Variants of a minibinder against bS18-alanine N-acetyltransferase

The target is bacterial [ribosomal protein bS18]-alanine N-acetyltransferase.

Target sequence: MIKKISYCNTNMAQQLADLEKEIFGTAWNKELIKQKINNDEFLYWVYEINSEIVGYLAIQKNFKELHILGIGVKEIFRNQSIAKKLTIELIDYFEESKYEQILLEVRVSNSVAINMYESFGFKHYGVREKYYKNEDANLFRLEKTYV

Starting binder sequence: MRTARELLERLYRRDPEGFEEIYSALRRGEPGEAELLGRRLLERLRKDFSPEEEQILRSFFGRVGYHPDPAEEAIRRVIASQ

A model of the two together, with the target as the first chain:
Amino acid sequence: MIKKISYCNTNMAQQLADLEKEIFGTAWNKELIKQKINNDEFLYWVYEINSEIVGYLAIQKNFKELHILGIGVKEIFRNQSIAKKLTIELIDYFEESKYEQILLEVRVSNSVAINMYESFGFKHYGVREKYYKNEDANLFRLEKTYV
Amino acid sequence: MRTARELLERLYRRDPEGFEEIYSALRRGEPGEAELLGRRLLERLRKDFSPEEEQILRSFFGRVGYHPDPAEEAIRRVIASQ
């Protein structure tokens, strides 16, 4: 079940921080996660199974742009289209919003994420050298299609 | 891109000690503290920036907790260029 997070309490922020650590090995500050959601700076979608958050999509709002900060799914739940389903929710939100672009950076080696973004019509627009410690980032964007 | 790097350089020149505290927090593996320090630095110096410039810096610091490696590298480059 996918939920858009409108309010984040301490327990939810802890679950999100724990999930990021499990997926990426780096703990994020849960108090900042809570504050950014509750101050309407960040958008989160979460995928829940039996009331457990098993996947997430985190977005930073910036002027007329939505910036994908992170997308992750617990290893045992991968290959069930959870990341694709989360991305669909973002795109549906984006198309009805005032925002004009979705932007992201992704490791050049992350072919799975790149293929997924391309399947949704994201277009490569640049490379940022050594954006990650030992690796370049590909830059992708999705623009609105208007009638 | 020119705008984020240039704006960080302007922050450094106005308060080198405060800027370096952000780097120190990242080096200690404390990206949440680094982000808070960055937000405080920007708030103290926000009159030195246009609203658009301030938003670019706010966007940069808002990502520090999520992407500490790119943030640390960007900050290191600014310090090293001085």

All structures and binding outcomes below are computed predictions, not measurements.

(1) Engineered into the starting design, the Y66→F mutation loosens predicted binding. In helix 4, binder Y66 lies against target E20, W28, F42, A58 and L69 and hydrogen-bonds to Y44. Without the hydroxyl, the candidate cannot be placed reliably, suggesting that this design relies on that polar anchor. The starting design remains the current lead, as only improvements are carried forward.

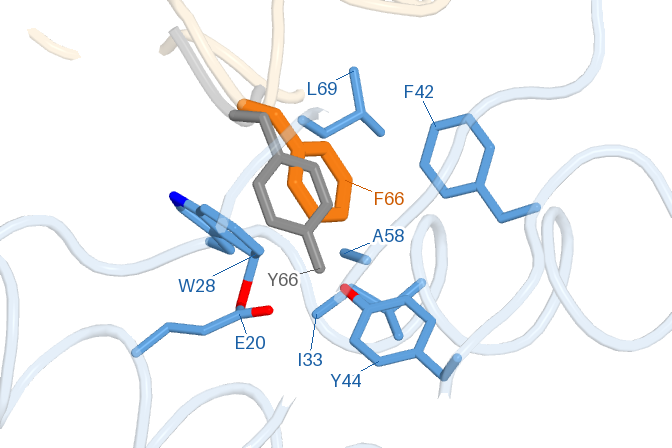
Binder Y66→F near target W28, F42, Y44 and L69, with the old side chain gray, the new one orange and target residues blue. Each close-up shows one of several predicted models, with close polar atoms joined by dashes; the text follows the consensus of the predictions, so the two can differ.

(2) Against the target, Q55→T makes for an essentially unchanged binder in the model. The shorter helix 4 side chain keeps its contact with target F63 but loses a hydrogen bond to N62, while binder Y66 gains one to target E20. The lost bond appears dispensable or compensated.

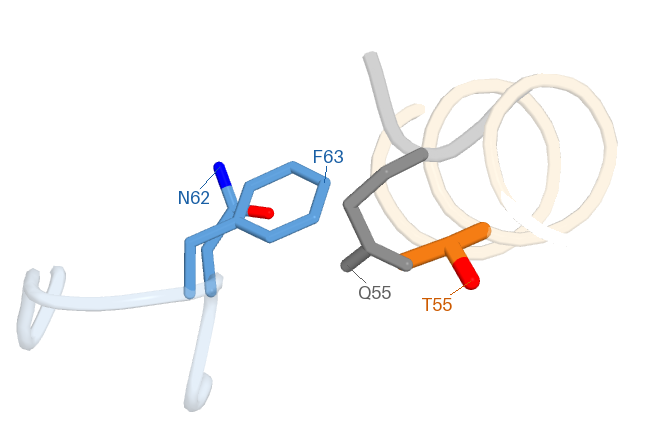
Binder Q55→T with target N62 and F63.

(3) For E35→K, the predicted outcome is a loss of affinity. Binder E35, in helix 3, touches target L32 and forms a salt bridge with K36. The candidate has no dependable pose, plausibly because lysine turns that attraction into repulsion.

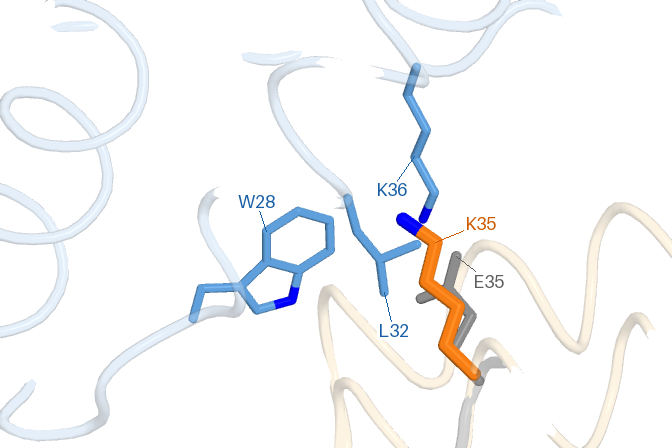
Binder E35→K, laid onto the earlier design's pose, with target W28, L32 and K36.

(4) Relative to the current lead, L36→W makes the modelled interaction weaker. This helix 3 leucine rests against target L32. With tryptophan the binding mode becomes uncertain, perhaps because the indole is too bulky for this hydrophobic contact.

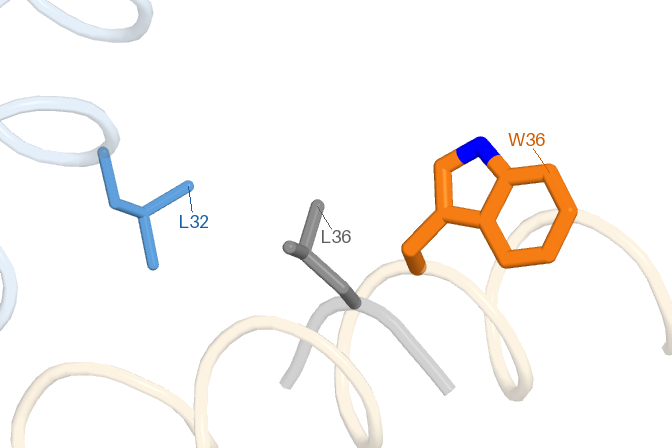
Binder L36→W beside target L32.

(5) If E35→D is made in the binder, predicted binding goes down, and no reliable pose emerges. Aspartate keeps the charge but is one methylene shorter. Together with the lysine result, this suggests that engaging target K36 and L32 takes both negative charge and reach.

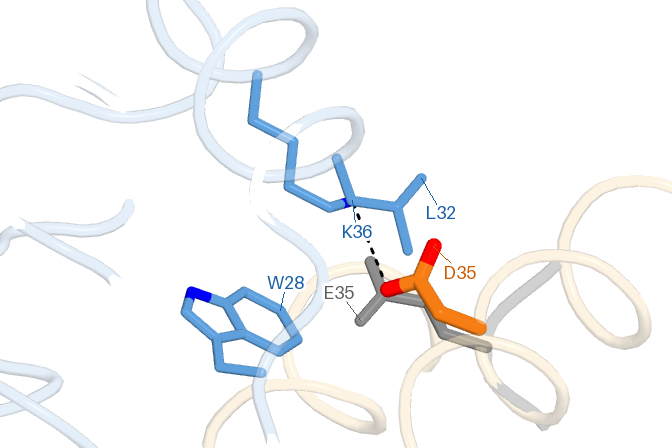
Binder E35→D with target W28, L32 and K36.

(6) As a result of G65→A, considerable predicted affinity is gained. In helix 4, glycine's backbone hydrogen bond to target W28 gives way to alanine packing against that residue. Binder R63 gains a salt bridge to target E105, while binder Y66 and H67 lose packing against target E20 and L69, respectively. The methyl group probably covers part of the indole and steadies the helix. This candidate becomes the current lead.

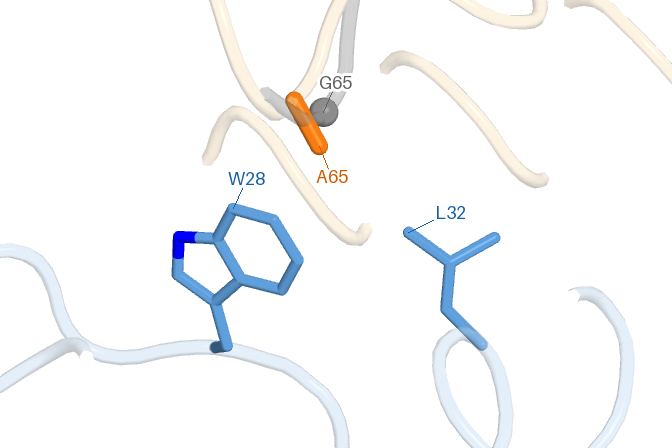
Binder G65→A with target W28 and L32.

(7) Introduced into the current lead, the H67→R mutation greatly loosens predicted binding. Binder H67, in the loop after helix 4, hydrogen-bonds to the backbone of target L69. The candidate cannot be positioned with confidence; a long, charged arginine may be unable to reproduce that bond's geometry.

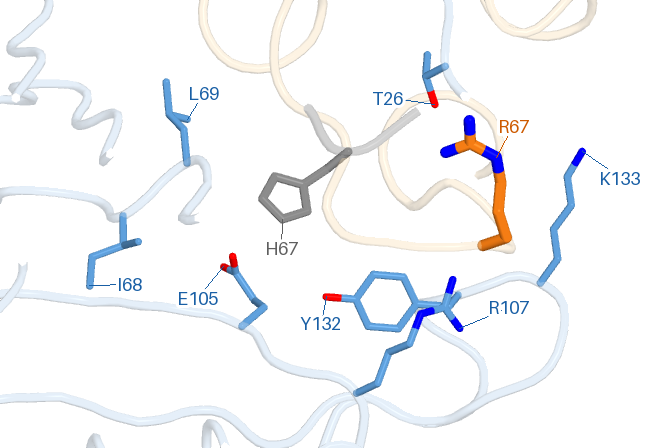
Binder H67→R, laid onto the earlier design's pose, with target L69, E105, R107 and Y132.

(8) R63→H makes for a worse predicted binder. In helix 4, arginine lies against target L69 and pairs with E105. Histidine touches target H67 and L69 and hydrogen-bonds to Q60, but the salt bridge disappears, as does the backbone bond from binder S59 to target Q60. The new contacts apparently do not repay these losses.

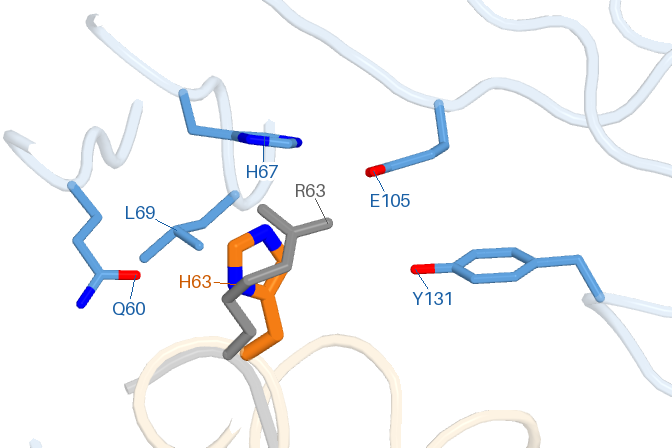
Binder R63→H with target Q60, H67, L69 and E105.

(9) The predicted outcome of Y66→L is a loss of affinity. In the current lead, the tyrosine contacts target W28, K36, Y56, A58, L69 and G70 and hydrogen-bonds to Y44. Leucine retains only W28 and L69. Although binder H67 regains packing against target L69, the smaller side chain probably underfills the pocket.

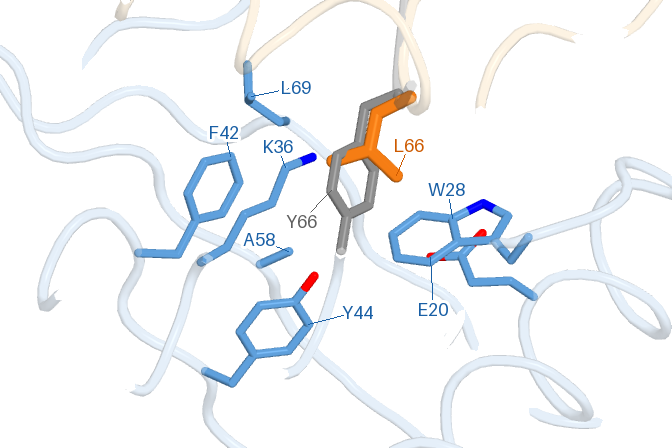
Binder Y66→L with target W28, K36, Y44, A58 and L69.

(10) Compared with the current lead, D69→E leaves the computed interaction about as strong. Both acids, in helix 5, contact target Y132 and K133 and hydrogen-bond to the K133 backbone. Glutamate adds a salt bridge to target R107 without evident benefit, and is not retained.

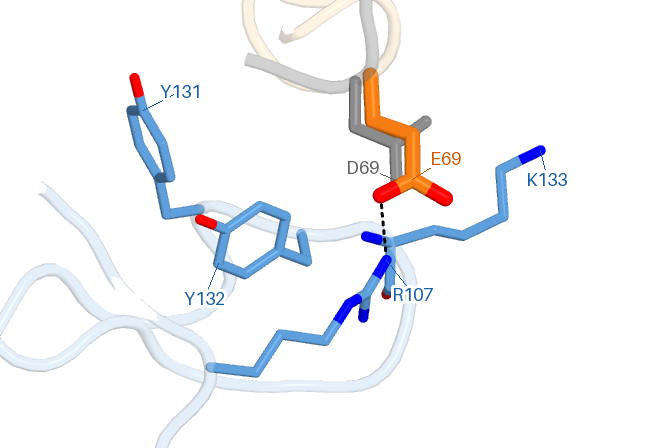
Binder D69→E with target R107, Y132 and K133.

(11) When G62→S is made in helix 4, expected binding goes down. The backbone hydrogen bond to target K36 persists, serine adds a bond to target E41, and binder S59 and R63 gain contacts with target Q60. These additions do not explain the decline.

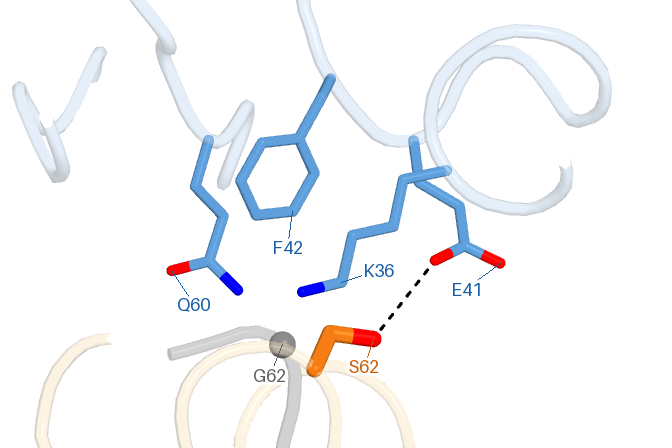
Binder G62→S with target K36, E41, F42 and Q60.

(12) As a result of H67→M, much predicted affinity is lost. Histidine's hydrogen bond to the target L69 backbone gives way to an uncertain pose. Since arginine also fares poorly, this loop position seems to need the compact, polar imidazole ring.

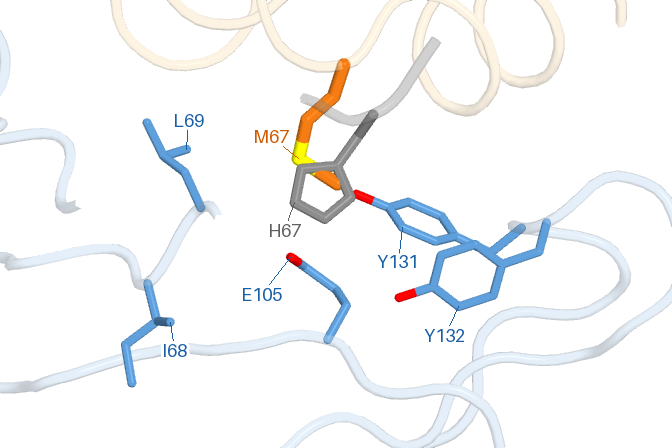
Binder H67→M with target L69, E105, Y131 and Y132.

(13) Engineered into the current lead, the G62→A mutation loosens modelled binding. Alanine keeps the backbone bond to target K36 and adds contact with F42, while binder R39 and R63 gain contacts with target L32 and Q60, respectively. As with serine, the contacts offer no explanation; a side chain here may disturb the close approach of helix 4.

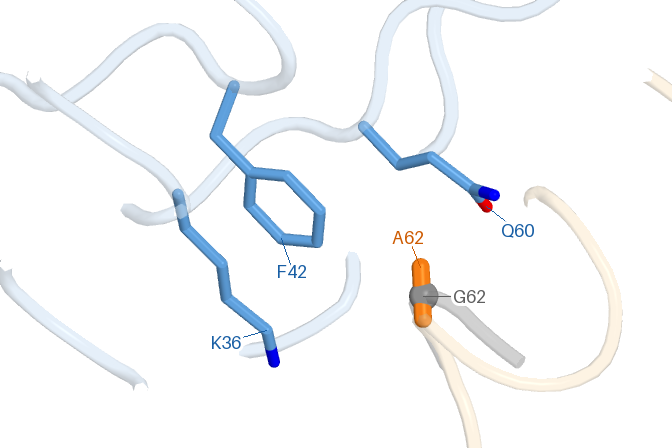
Binder G62→A with target K36, F42 and Q60.

(14) Against the target, R5→Q yields a binder predicted to be about unchanged. Neither residue makes lasting contact with the target from this helix 1 position, which probably explains why removing the charge matters little.

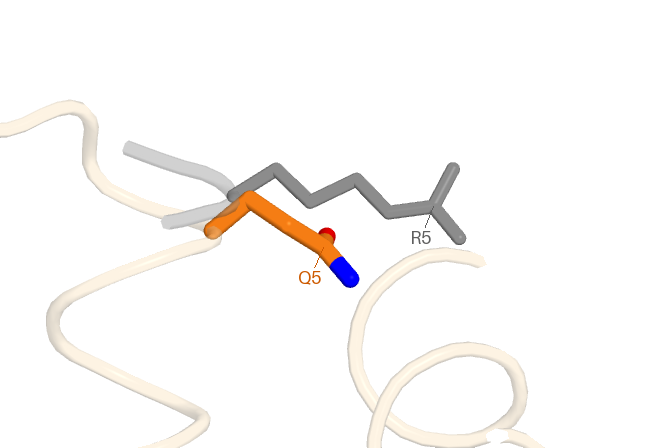
Binder R5→Q, with no target residue close enough to draw.

(15) For Y66→H, the prediction is a loss of affinity. Histidine keeps target W28 and L69 and hydrogen-bonds to K36, but gives up Y56, A58, G70 and the bond to Y44. Like leucine, it seems too small, and its polarity may suit this largely hydrophobic pocket poorly.

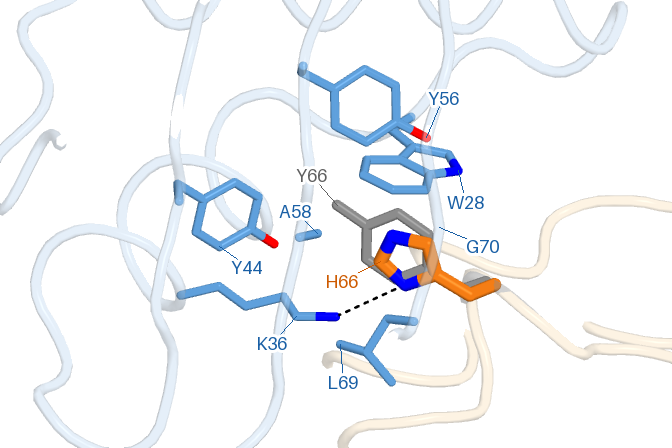
Binder Y66→H with target W28, K36, Y44, Y56 and L69.

(16) Relative to the current lead, S59→I makes the predicted interaction stronger. This helix 4 position keeps its backbone bond to target Q60 and exchanges a hydrogen bond with N62 for packing against it. Binder E35 also gains packing against target K36. The larger, nonpolar side chain probably covers the target's strand surface better. The candidate becomes the current lead, carrying A65 and I59.

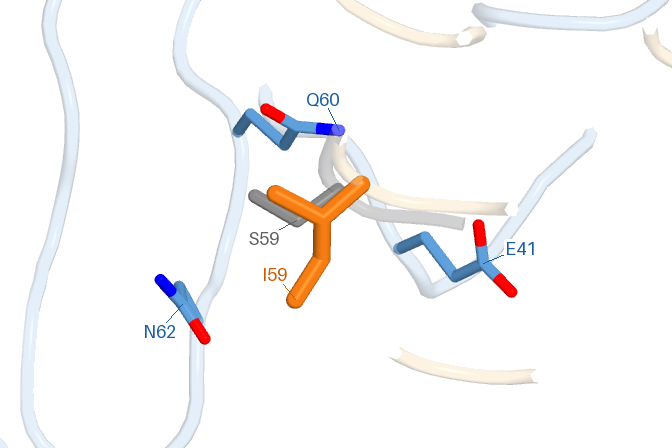
Binder S59→I with target E41, Q60 and N62.

(17) If D15→N is made, computed binding stays roughly level. This binder loop position has no persistent target contact as either acid or amide, consistent with its indifference to the change.

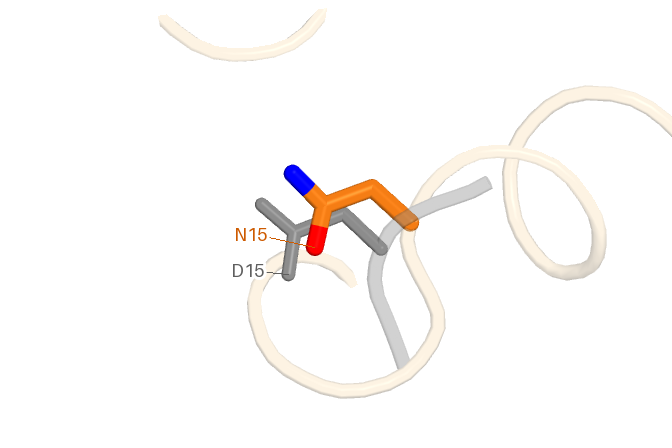
Binder D15→N, with no target residue close enough to draw.

(18) As a result of Y66→F, now alongside A65 and I59, predicted affinity is gained. The ring retains target W28, K36, A58, L69 and G70, adds F42, and loses Y56 and the Y44 hydrogen bond. Binder R39 gains contact with target L32 and a salt bridge to E41, though it nears the like-charged K36. Binder E33 loses a hydrogen bond to target N29, binder E35 its packing against target K36, and binder R58 a salt bridge to target E41. The contrast with candidate 1 suggests that the hydroxyl becomes expendable once helix 4 is better anchored. This candidate becomes the current lead.

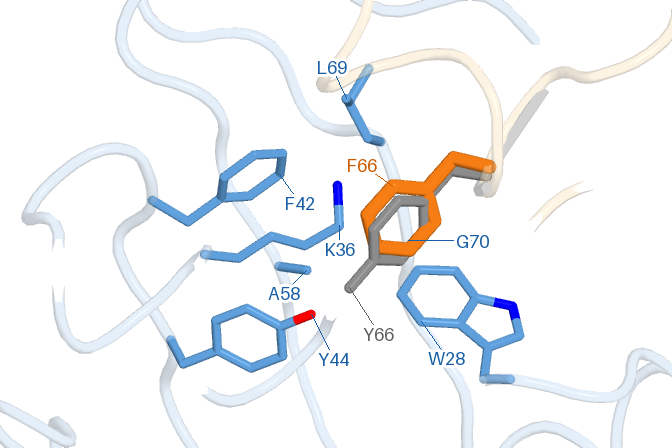
Binder Y66→F with target W28, K36, F42, Y44 and L69.

(19) Introduced into the current lead, the G32→F mutation sharply loosens predicted binding. In helix 3, glycine only grazes target L32, whereas phenylalanine contacts T26, W28 and L32. Binder F66 gains target Y56, but binder L36 loses target N29 and L32, and binder R39 also loses L32. The ring may wedge helix 3 away from the target.

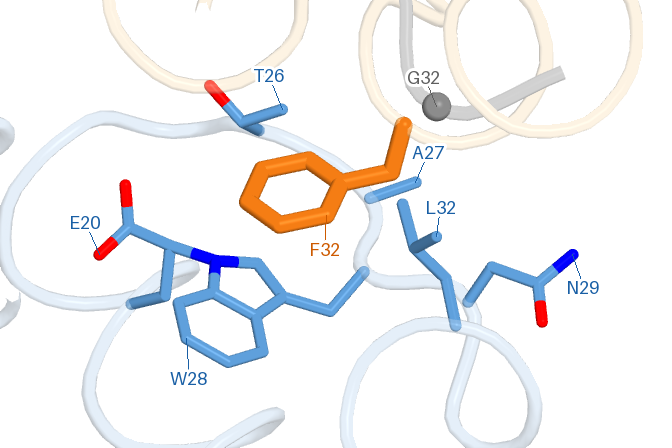
Binder G32→F with target T26, W28, N29 and L32.

The best design overall is candidate 18, which combines S59→I, G65→A and Y66→F and is predicted to bind far better than the starting design, with a confidently modelled interface.

Final binder sequence: MRTARELLERLYRRDPEGFEEIYSALRRGEPGEAELLGRRLLERLRKDFSPEEEQILRIFFGRVAFHPDPAEEAIRRVIASQ

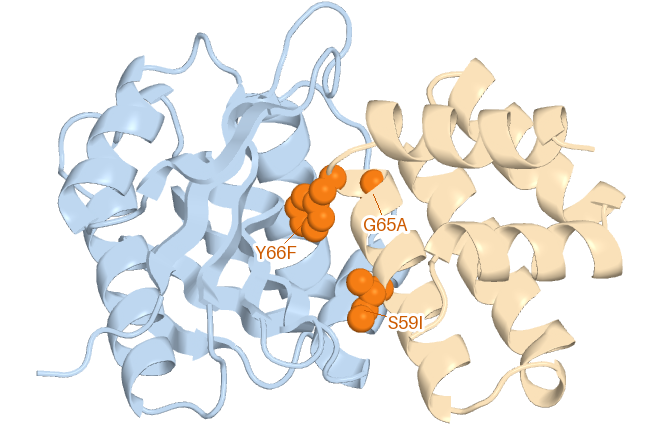
The final complex, with the target pale blue, the binder pale orange and the side chains changed by S59→I, G65→A and Y66→F as orange spheres.

The predictions favor an interface centered on binder helix 4: alanine at 65 against target W28, isoleucine at 59 against target N62 and F63, and a six-membered aromatic ring at 66 among target W28, F42, A58 and L69. Phenylalanine outperforms tyrosine there with A65 and I59 present, but not in the starting design. Around this core, they favor arginine at 63 to reach target E105, histidine at 67, which contacts target Y131 in the final model, glutamate at 35 to pair with target K36, and leucine at 36 against target L32.

They disfavor replacing binder G62 even with alanine or serine, placing bulky aromatics at 32 or 36, shortening or reversing the acid at 35, and shrinking the side chain at 66. The mutations tried at 5, 15, 55 and 69 make little difference. Added contacts alone are a poor guide, since those at 32 and 62 accompany weaker predicted binding.